Scientist: The target is an alpha/beta hydrolase from Bacteroidota, possibly just one domain of it. Its sequence is: EQMIALAKMPFDFGDANISKITAPVLIISGDNDGLDKIELIKTYQLLGGAVAADLGAMPKSQLAIVPAQGHVTLMMQTATILNYLDSFLK

The starting binder is a nanobody, numbered sequentially along its chain: DVQLVESGGGLVQPGGSLRLSCAASGDTFGIYLMGWYRQAPGKQRELVATITDGGSTRYADSVKGRFTISRDNAKNTVYLQMNSLRPEDTAVYYCNAAILIFSYILVAYWGQGTLVTVSS

Modelled complex:
Amino acid sequence: EQMIALAKMPFDFGDANISKITAPVLIISGDNDGLDKIELIKTYQLLGGAVAADLGAMPKSQLAIVPAQGHVTLMMQTATILNYLDSFLK
Amino acid sequence: DVQLVESGGGLVQPGGSLRLSCAASGDTFGIYLMGWYRQAPGKQRELVATITDGGSTRYADSVKGRFTISRDNAKNTVYLQMNSLRPEDTAVYYCNAAILIFSYILVAYWGQGTLVTVSS
Repeated sequence: EQMIALAKMPFDFGDANISKITAPVLIISGDNDGLDKIELIKTYQLLGGAVAADLGAMPKSQLAIVPAQGHVTLMMQTATILNYLDSFLK
Repeated sequence: DVQLVESGGGLVQPGGSLRLSCAASGDTFGIYLMGWYRQAPGKQRELVATITDGGSTRYADSVKGRFTISRDNAKNTVYLQMNSLRPEDTAVYYCNAAILIFSYILVAYWGQGTLVTVSS
């Protein structure tokens, strides 16, 4: 099941298309927001994440799963989103 | 994909002013935040100013009171008015757009940069 679909594209993202994304992405999800977390982690892996960075370079894409948040309540956490975004854009 | 085109850089004397512009084109649906970053020789890229789609602004302490970010959402264009320029403001200034996809994925796009030199 794909967690990513671009509204402007006629096709869903597939694993091969996700692996071609070279721009960094920041994924922010509430832990109880209804998204499949296994597929979320797979998407993050395809973006180069979920590696042991202490042994190498830190991946440019980032993942935050925010505790105790649904989708709506996460969107109300503006300061949290901006803090992650500020770190991501450095 | 989004393309960002910066303009307005140049050479200016200390105390002078410049206005940078950055126009976003392409798939601009979902732009959440636009902003300006800068990188001086031998230094890491640093935040200058950001503005959200709702108009909320944030500034680095080093530019507060001297720089103003503004946004024209209809044109997907962000501006940086730079006043009271100092030699330490010399840097390549990069425009950035963060696009929110499906409410949980942010993708960052960067322009190629515009050089600002503040020198006598």

Where does it sit?

Colleague: On a largely hydrophobic site, comprising the target's strand from Val25 to Ile28 and a helix bearing Ile81, Leu85, Asp86, Phe88 and Leu89. Every structure and outcome here is a computed prediction, not a laboratory measurement.

Scientist: What does mutating the binder's asparagine 96 to arginine do to affinity?

Colleague: It is predicted to reduce it. Asn96, at the base of CDR3, rests against the target's Leu89, while the mutant has no reliable placement. A long, charged side chain probably suits that greasy neighbor poorly.

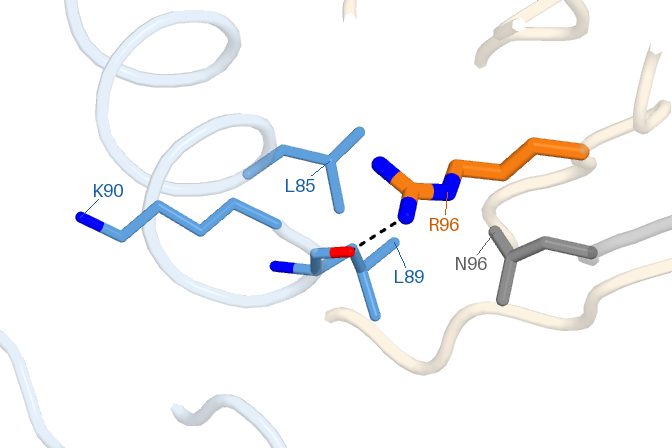
Asparagine 96 (gray) to arginine (orange), with the target's Leu85, Leu89 and Lys90 in blue. Dashes in these pictures mark polar contacts in a single prediction; the text follows the consensus of the predictions, so the two can differ.

Scientist: Compare alanine 98 to methionine with the incumbent, our best design so far. Which binds more tightly?

Colleague: The mutant, by prediction, so it takes over. In CDR3, Ala98 only grazes the target's Leu85, whereas Met98 lies against Leu85, Phe88 and Leu89. The pose shifts and the binder's Tyr32 loses Leu85, but the flexible, nonpolar chain seems to cover the helix better.

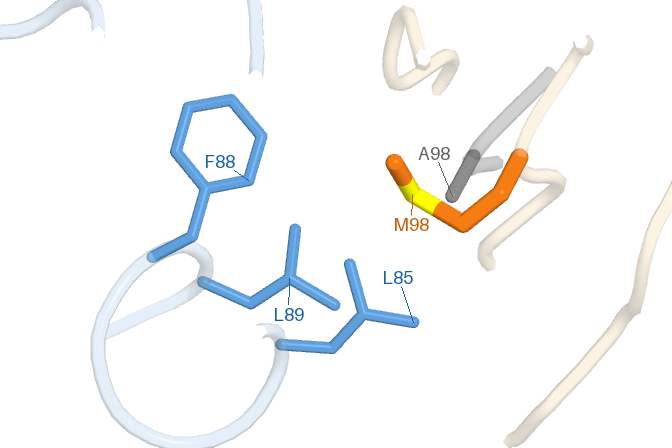
Alanine 98 to methionine, beside the target's Leu85, Phe88 and Leu89.

Scientist: Would arginine 58 to threonine make the binder better?

Colleague: Probably not; it looks far worse. From CDR2, Arg58 touches the target's Leu82, hydrogen-bonds to Asn83 and forms a salt bridge with Asp86. Threonine has neither the reach nor the charge, which may be why no dependable pose emerges.

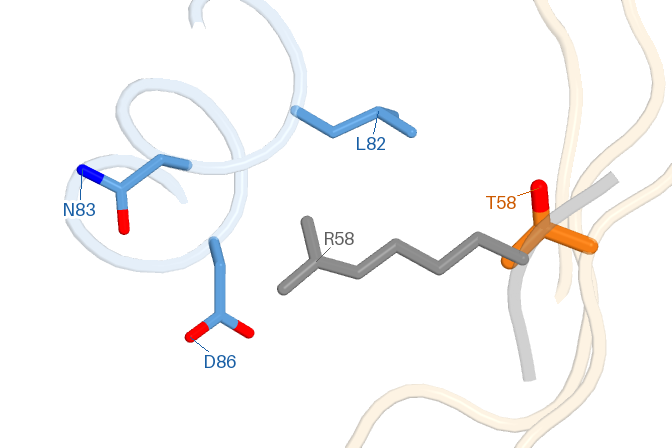
Arginine 58 to threonine, near the target's Leu82, Asn83 and Asp86.

Scientist: How does phenylalanine 29 to leucine affect affinity?

Colleague: The prediction is a drop. Neither side chain at this CDR1 position touches the target consistently, yet the binder's Val107 loses the target's Val25. The effect may be indirect, through loop shape.

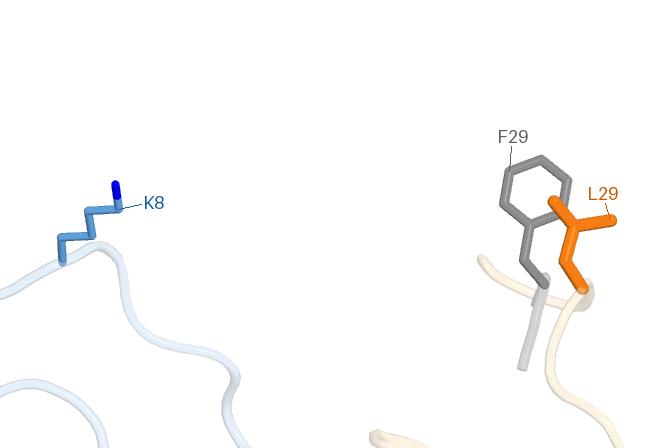
Phenylalanine 29 to leucine, with the target's Lys8.

Scientist: Which binds more tightly, alanine 108 to isoleucine or the incumbent?

Colleague: The incumbent, by a wide predicted margin. Ala108 in CDR3 just brushes the target's Phe88 and Leu89, and the mutant cannot be placed with confidence. Light contact need not mean spare room, and a branched side chain may crowd the helix.

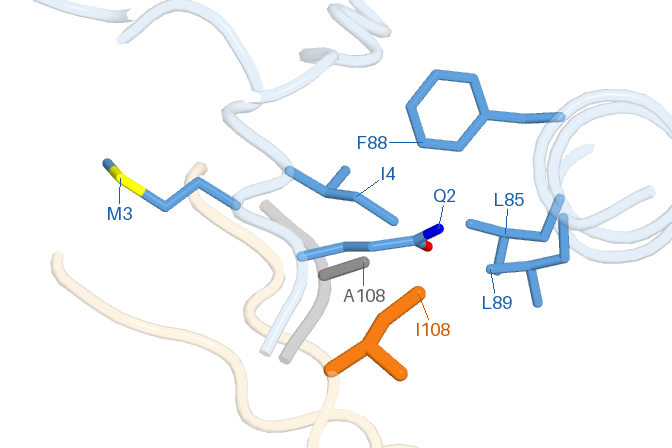
Alanine 108 to isoleucine, near the target's Leu85, Phe88 and Leu89.

Scientist: Would serine 56 to arginine help?

Colleague: Probably not; it looks worse. Ser56 in CDR2 has no lasting contact with the target, and with arginine the pose becomes uncertain. The contacts don't explain why.

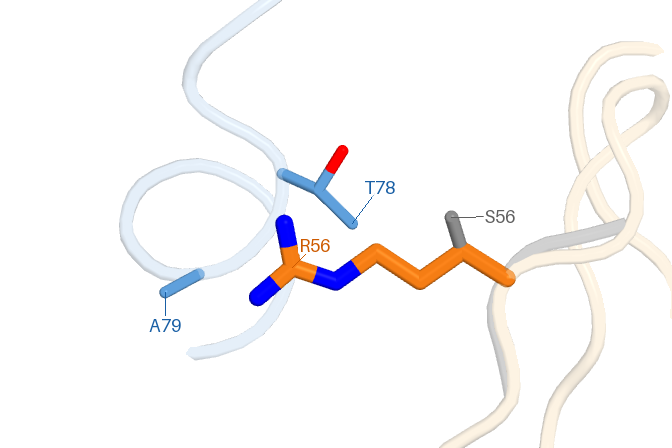
Serine 56 to arginine, overlaid on the earlier pose near the target's Thr78 and Ala79.

Scientist: What does valine 107 to tryptophan do to affinity?

Colleague: It is expected to reduce it sharply. Val107 in CDR3 leans on the target's Val25, while the mutant finds no convincing pose. The rigid double ring may be too bulky beside that strand.

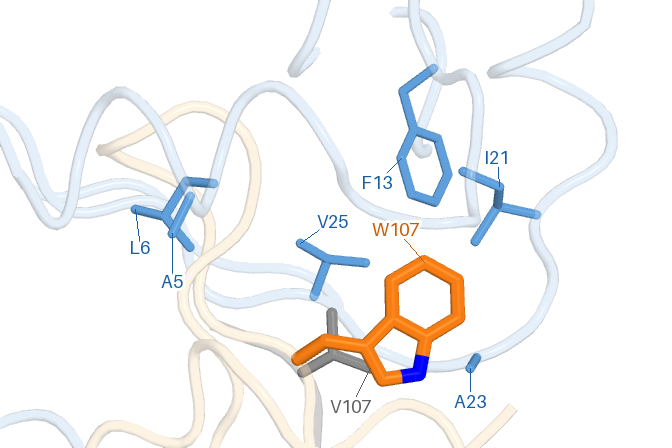
Valine 107 to tryptophan, near the target's Ile21, Ala23 and Val25.

Scientist: Set leucine 33 to tyrosine against the incumbent. Which binds more tightly?

Colleague: Neither; they are modelled as about equivalent, so leucine stays. Leu33 in CDR1 meets the target's Leu85, and tyrosine adds Leu82 and Leu89. The ring apparently fits, but broader contact alone doesn't guarantee a gain.

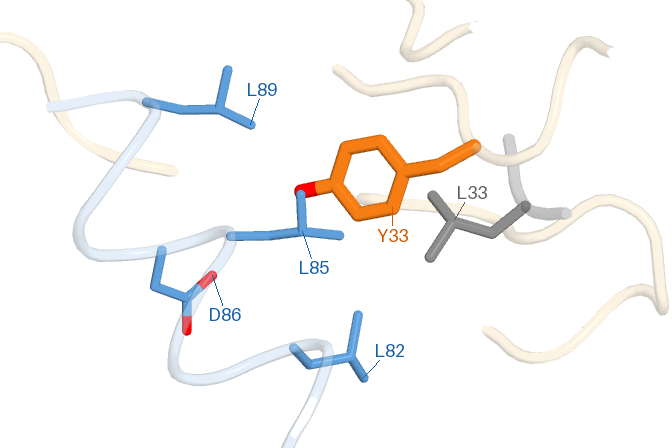
Leucine 33 to tyrosine, beside the target's Leu82, Leu85 and Leu89.

Scientist: Would tyrosine 104 to arginine be an improvement?

Colleague: Probably not; it looks worse. Tyr104 in CDR3 nestles against the target's Ile27, Leu35 and Leu40, with a backbone hydrogen bond to Ile28. In a shifted pose, arginine keeps that bond and Leu35, touches Leu6 and His71, and forms a salt bridge with Asp33. That seemingly fails to repay the nonpolar contact lost at Ile27 and Leu40.

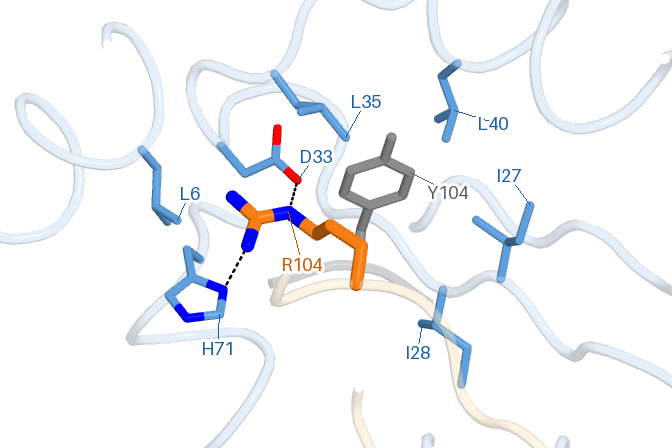
Tyrosine 104 to arginine, among the target's Ile27, Asp33, Leu35 and Leu40.

Scientist: What happens to affinity with phenylalanine 102 to valine?

Colleague: It is computed to fall. In the incumbent, Phe102 in CDR3 lies against the target's Phe13, and the mutant has no trustworthy placement. Valine is probably too short to replace that aromatic contact.

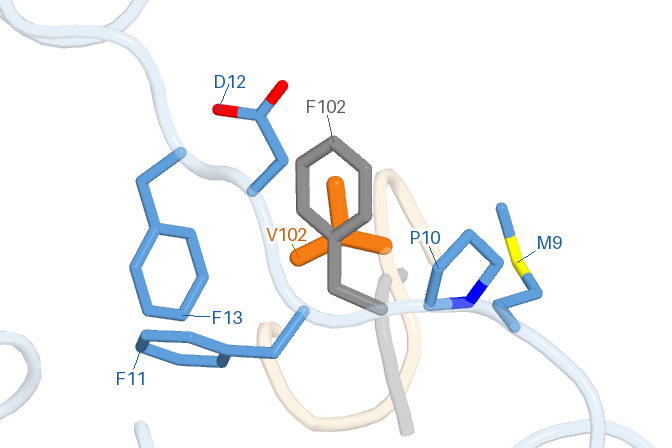
Phenylalanine 102 to valine, near the target's Pro10 and Phe13.

Scientist: Between leucine 100 to alanine and the incumbent, which binds more tightly?

Colleague: The incumbent is predicted to, by far. Leu100 in CDR3 only skims the target's Met75, yet alanine leaves the pose unresolved. So faint a contact hardly explains that; perhaps leucine supports the loop itself.

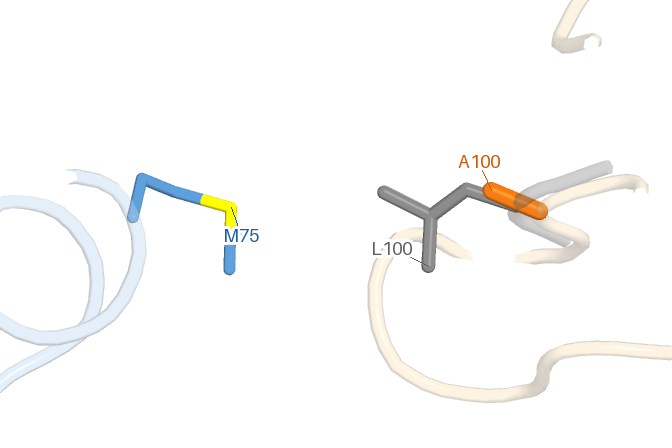
Leucine 100 to alanine, with the target's Met75.

Scientist: Would tyrosine 104 to methionine improve the binder?

Colleague: Probably not; it looks unchanged, so tyrosine stays. Methionine keeps the backbone bond to the target's Ile28 but trades Ile27, Leu35 and Leu40 for Ile28, Leu74 and Met75. As the pose shifts, the binder's Ala108 gains a backbone bond to the target's Pro24, while CDR1 loses contacts with the helix. An uncharged, greasy side chain seems able to find alternative partners here.

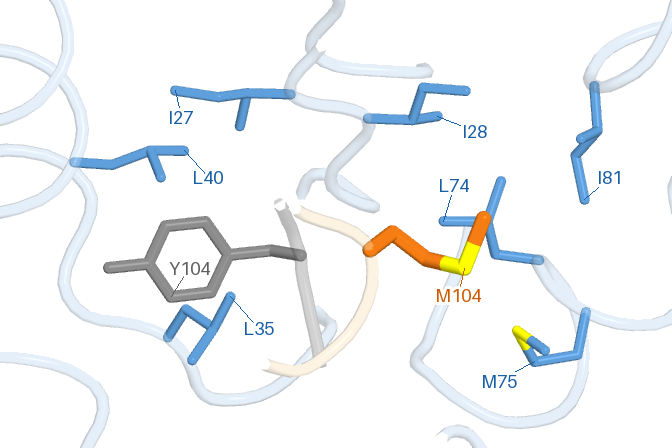
Tyrosine 104 to methionine, among the target's Ile27, Ile28, Leu74 and Met75.

Scientist: What does phenylalanine 29 to threonine do to affinity?

Colleague: It lowers predicted affinity. Threonine makes no steady target contact either, and the binder's Leu106 even gains the target's Leu85. Contacts don't account for the loss, but since leucine also fares worse, the ring may help organize CDR1.

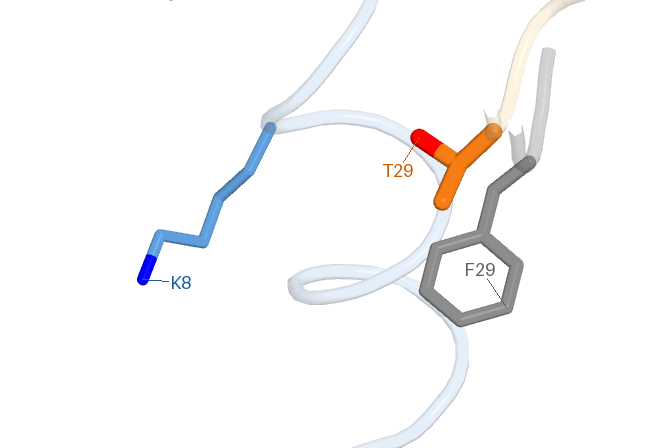
Phenylalanine 29 to threonine, with the target's Lys8.

Scientist: Compare leucine 106 to proline with the incumbent. Which is tighter?

Colleague: The incumbent, and the predicted gap is large. Leu106 in CDR3 touches the target's Leu26 and hydrogen-bonds to it backbone to backbone, while the mutant has no credible pose. Proline lacks an amide hydrogen and constrains the chain, so it likely disrupts this strand pairing.

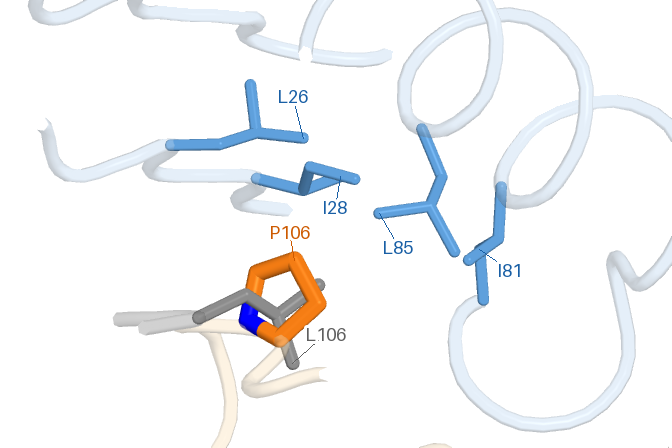
Leucine 106 to proline, beside the target's Leu26 and Ile28.

Scientist: Would leucine 106 to tyrosine make it better?

Colleague: Probably, yes; the predictions make it the new incumbent. Tyrosine preserves both interactions with the target's Leu26 and also reaches Ile28, Ile81 and Leu85. The binder's Tyr32 regains Leu85, while Leu33 and Met98 lose it. The ring plausibly helps by bridging the target's strand and helix.

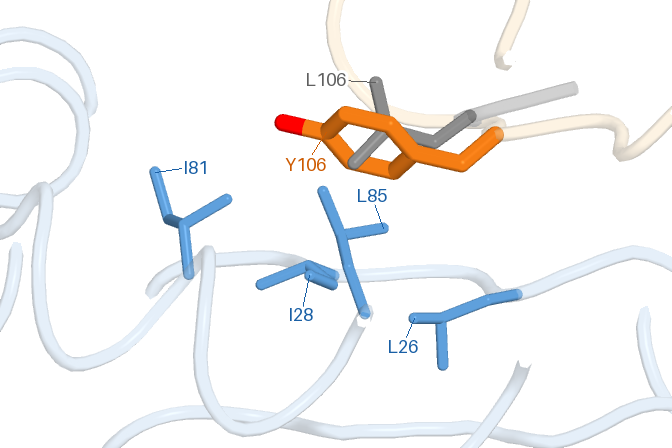
Leucine 106 to tyrosine, among the target's Leu26, Ile28, Ile81 and Leu85.

Scientist: How does tyrosine 106 to tryptophan change affinity?

Colleague: The prediction leaves it about the same, so tyrosine stays. Tryptophan keeps the backbone bond and the same partners, while the binder's Tyr32 loses the target's Ile81 and Leu85. Either ring appears to span the gap.

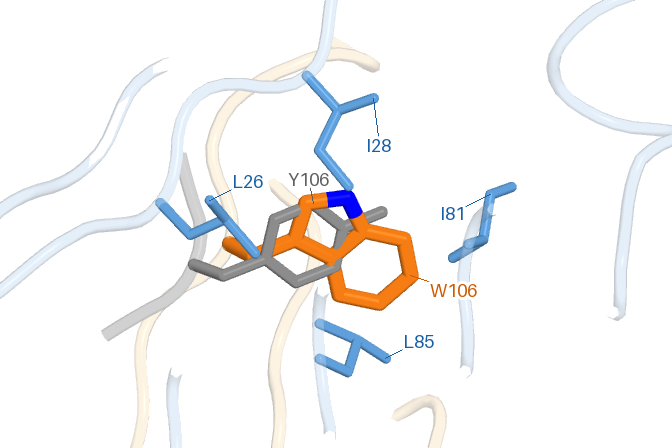
Tyrosine 106 to tryptophan, among the target's Leu26, Ile28, Ile81 and Leu85.

Scientist: Which binds more tightly, valine 107 to leucine or the incumbent?

Colleague: The mutant is predicted to, and it is carried forward. In the incumbent, Val107 only brushes the target's Ala23, Pro24 and Val25, whereas leucine settles against Val25. A little extra reach seems useful where tryptophan's bulk is not.

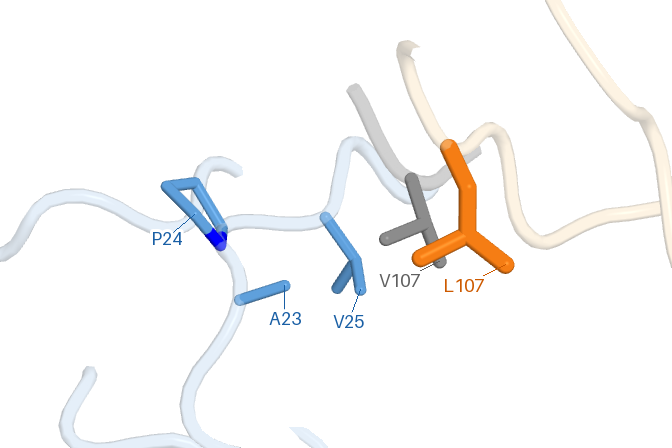
Valine 107 to leucine, beside the target's Ala23, Pro24 and Val25.

Scientist: With Leu107 in place, would tyrosine 106 to tryptophan help?

Colleague: Probably not; it again looks unchanged, and tyrosine remains. Tryptophan keeps tyrosine's contacts and adds the target's Met75. The binder's Leu33 and Leu100 gain Leu82 and Met75 respectively, but Tyr32 loses Ile81. The larger ring brings no clear net benefit.

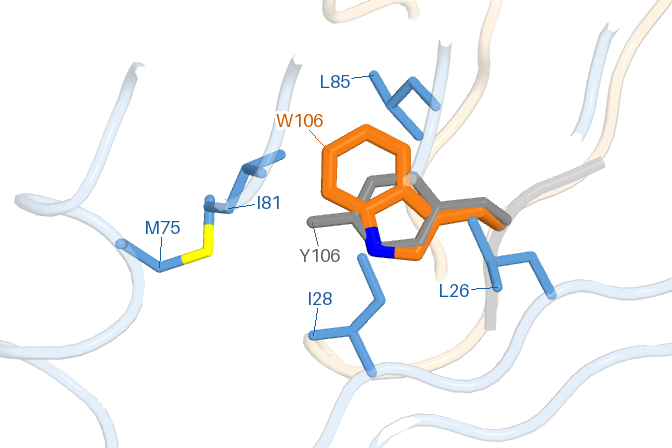
Tyrosine 106 to tryptophan, among the target's Leu26, Ile28, Met75, Ile81 and Leu85.

Scientist: What does reverting methionine 98 to alanine do to affinity?

Colleague: It leaves predicted affinity about level, and methionine is kept. Met98 now contacts the target's Leu85, Phe88 and Leu89, while alanine merely grazes Leu85. The binder's Leu33 and Thr52 pick up Leu82, and Arg45 loses its hydrogen bond to the target's Leu89 backbone. Methionine may matter less once Tyr106 and Leu107 are present.

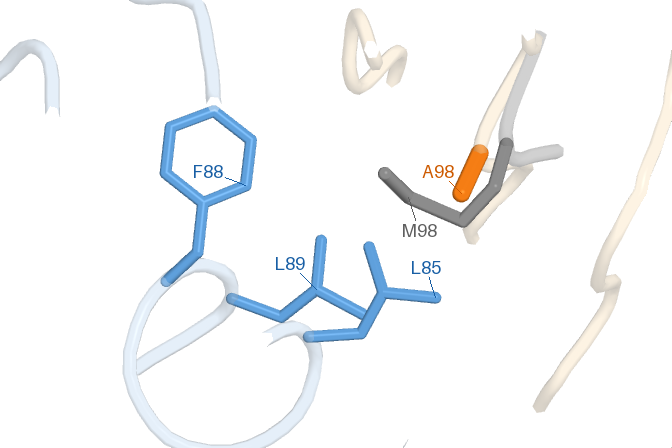
Methionine 98 to alanine, beside the target's Leu85, Phe88 and Leu89.

Scientist: So which design is best overall?

Colleague: The one combining alanine 98 to methionine, leucine 106 to tyrosine and valine 107 to leucine. It is predicted to be far better than the start, with moderate confidence in its interface: DVQLVESGGGLVQPGGSLRLSCAASGDTFGIYLMGWYRQAPGKQRELVATITDGGSTRYADSVKGRFTISRDNAKNTVYLQMNSLRPEDTAVYYCNAMILIFSYIYLAYWGQGTLVTVSS

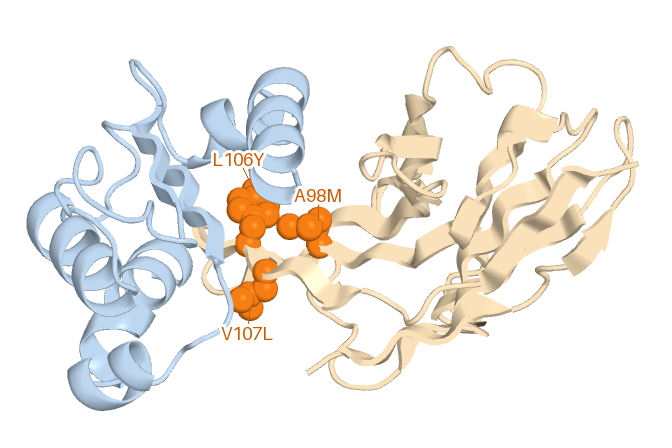
The final complex, with the target pale blue, the binder pale orange and the changed side chains as orange spheres.

Scientist: What does this target want from a binder?

Colleague: The predictions favor a CDR3 that pairs with the target's strand, through backbone bonds from binder positions 104 and 106 to Ile28 and Leu26. They favor an aromatic ring at 106 reaching the helix, tyrosine or methionine at 104, and leucine at 107 against Val25. Along the helix, the binder's Tyr32, Tyr37, Met98 and Trp110 cover the hydrophobic face, though Met98 looks dispensable in the final design, and Arg58 supplies a positive charge for the target's Asp86.

They also favor keeping the binder's Phe29, Leu100, Phe102 and small Ala108. They count against proline at 106, tryptophan at 107, threonine at 58, and arginine at 56, 96 or 104.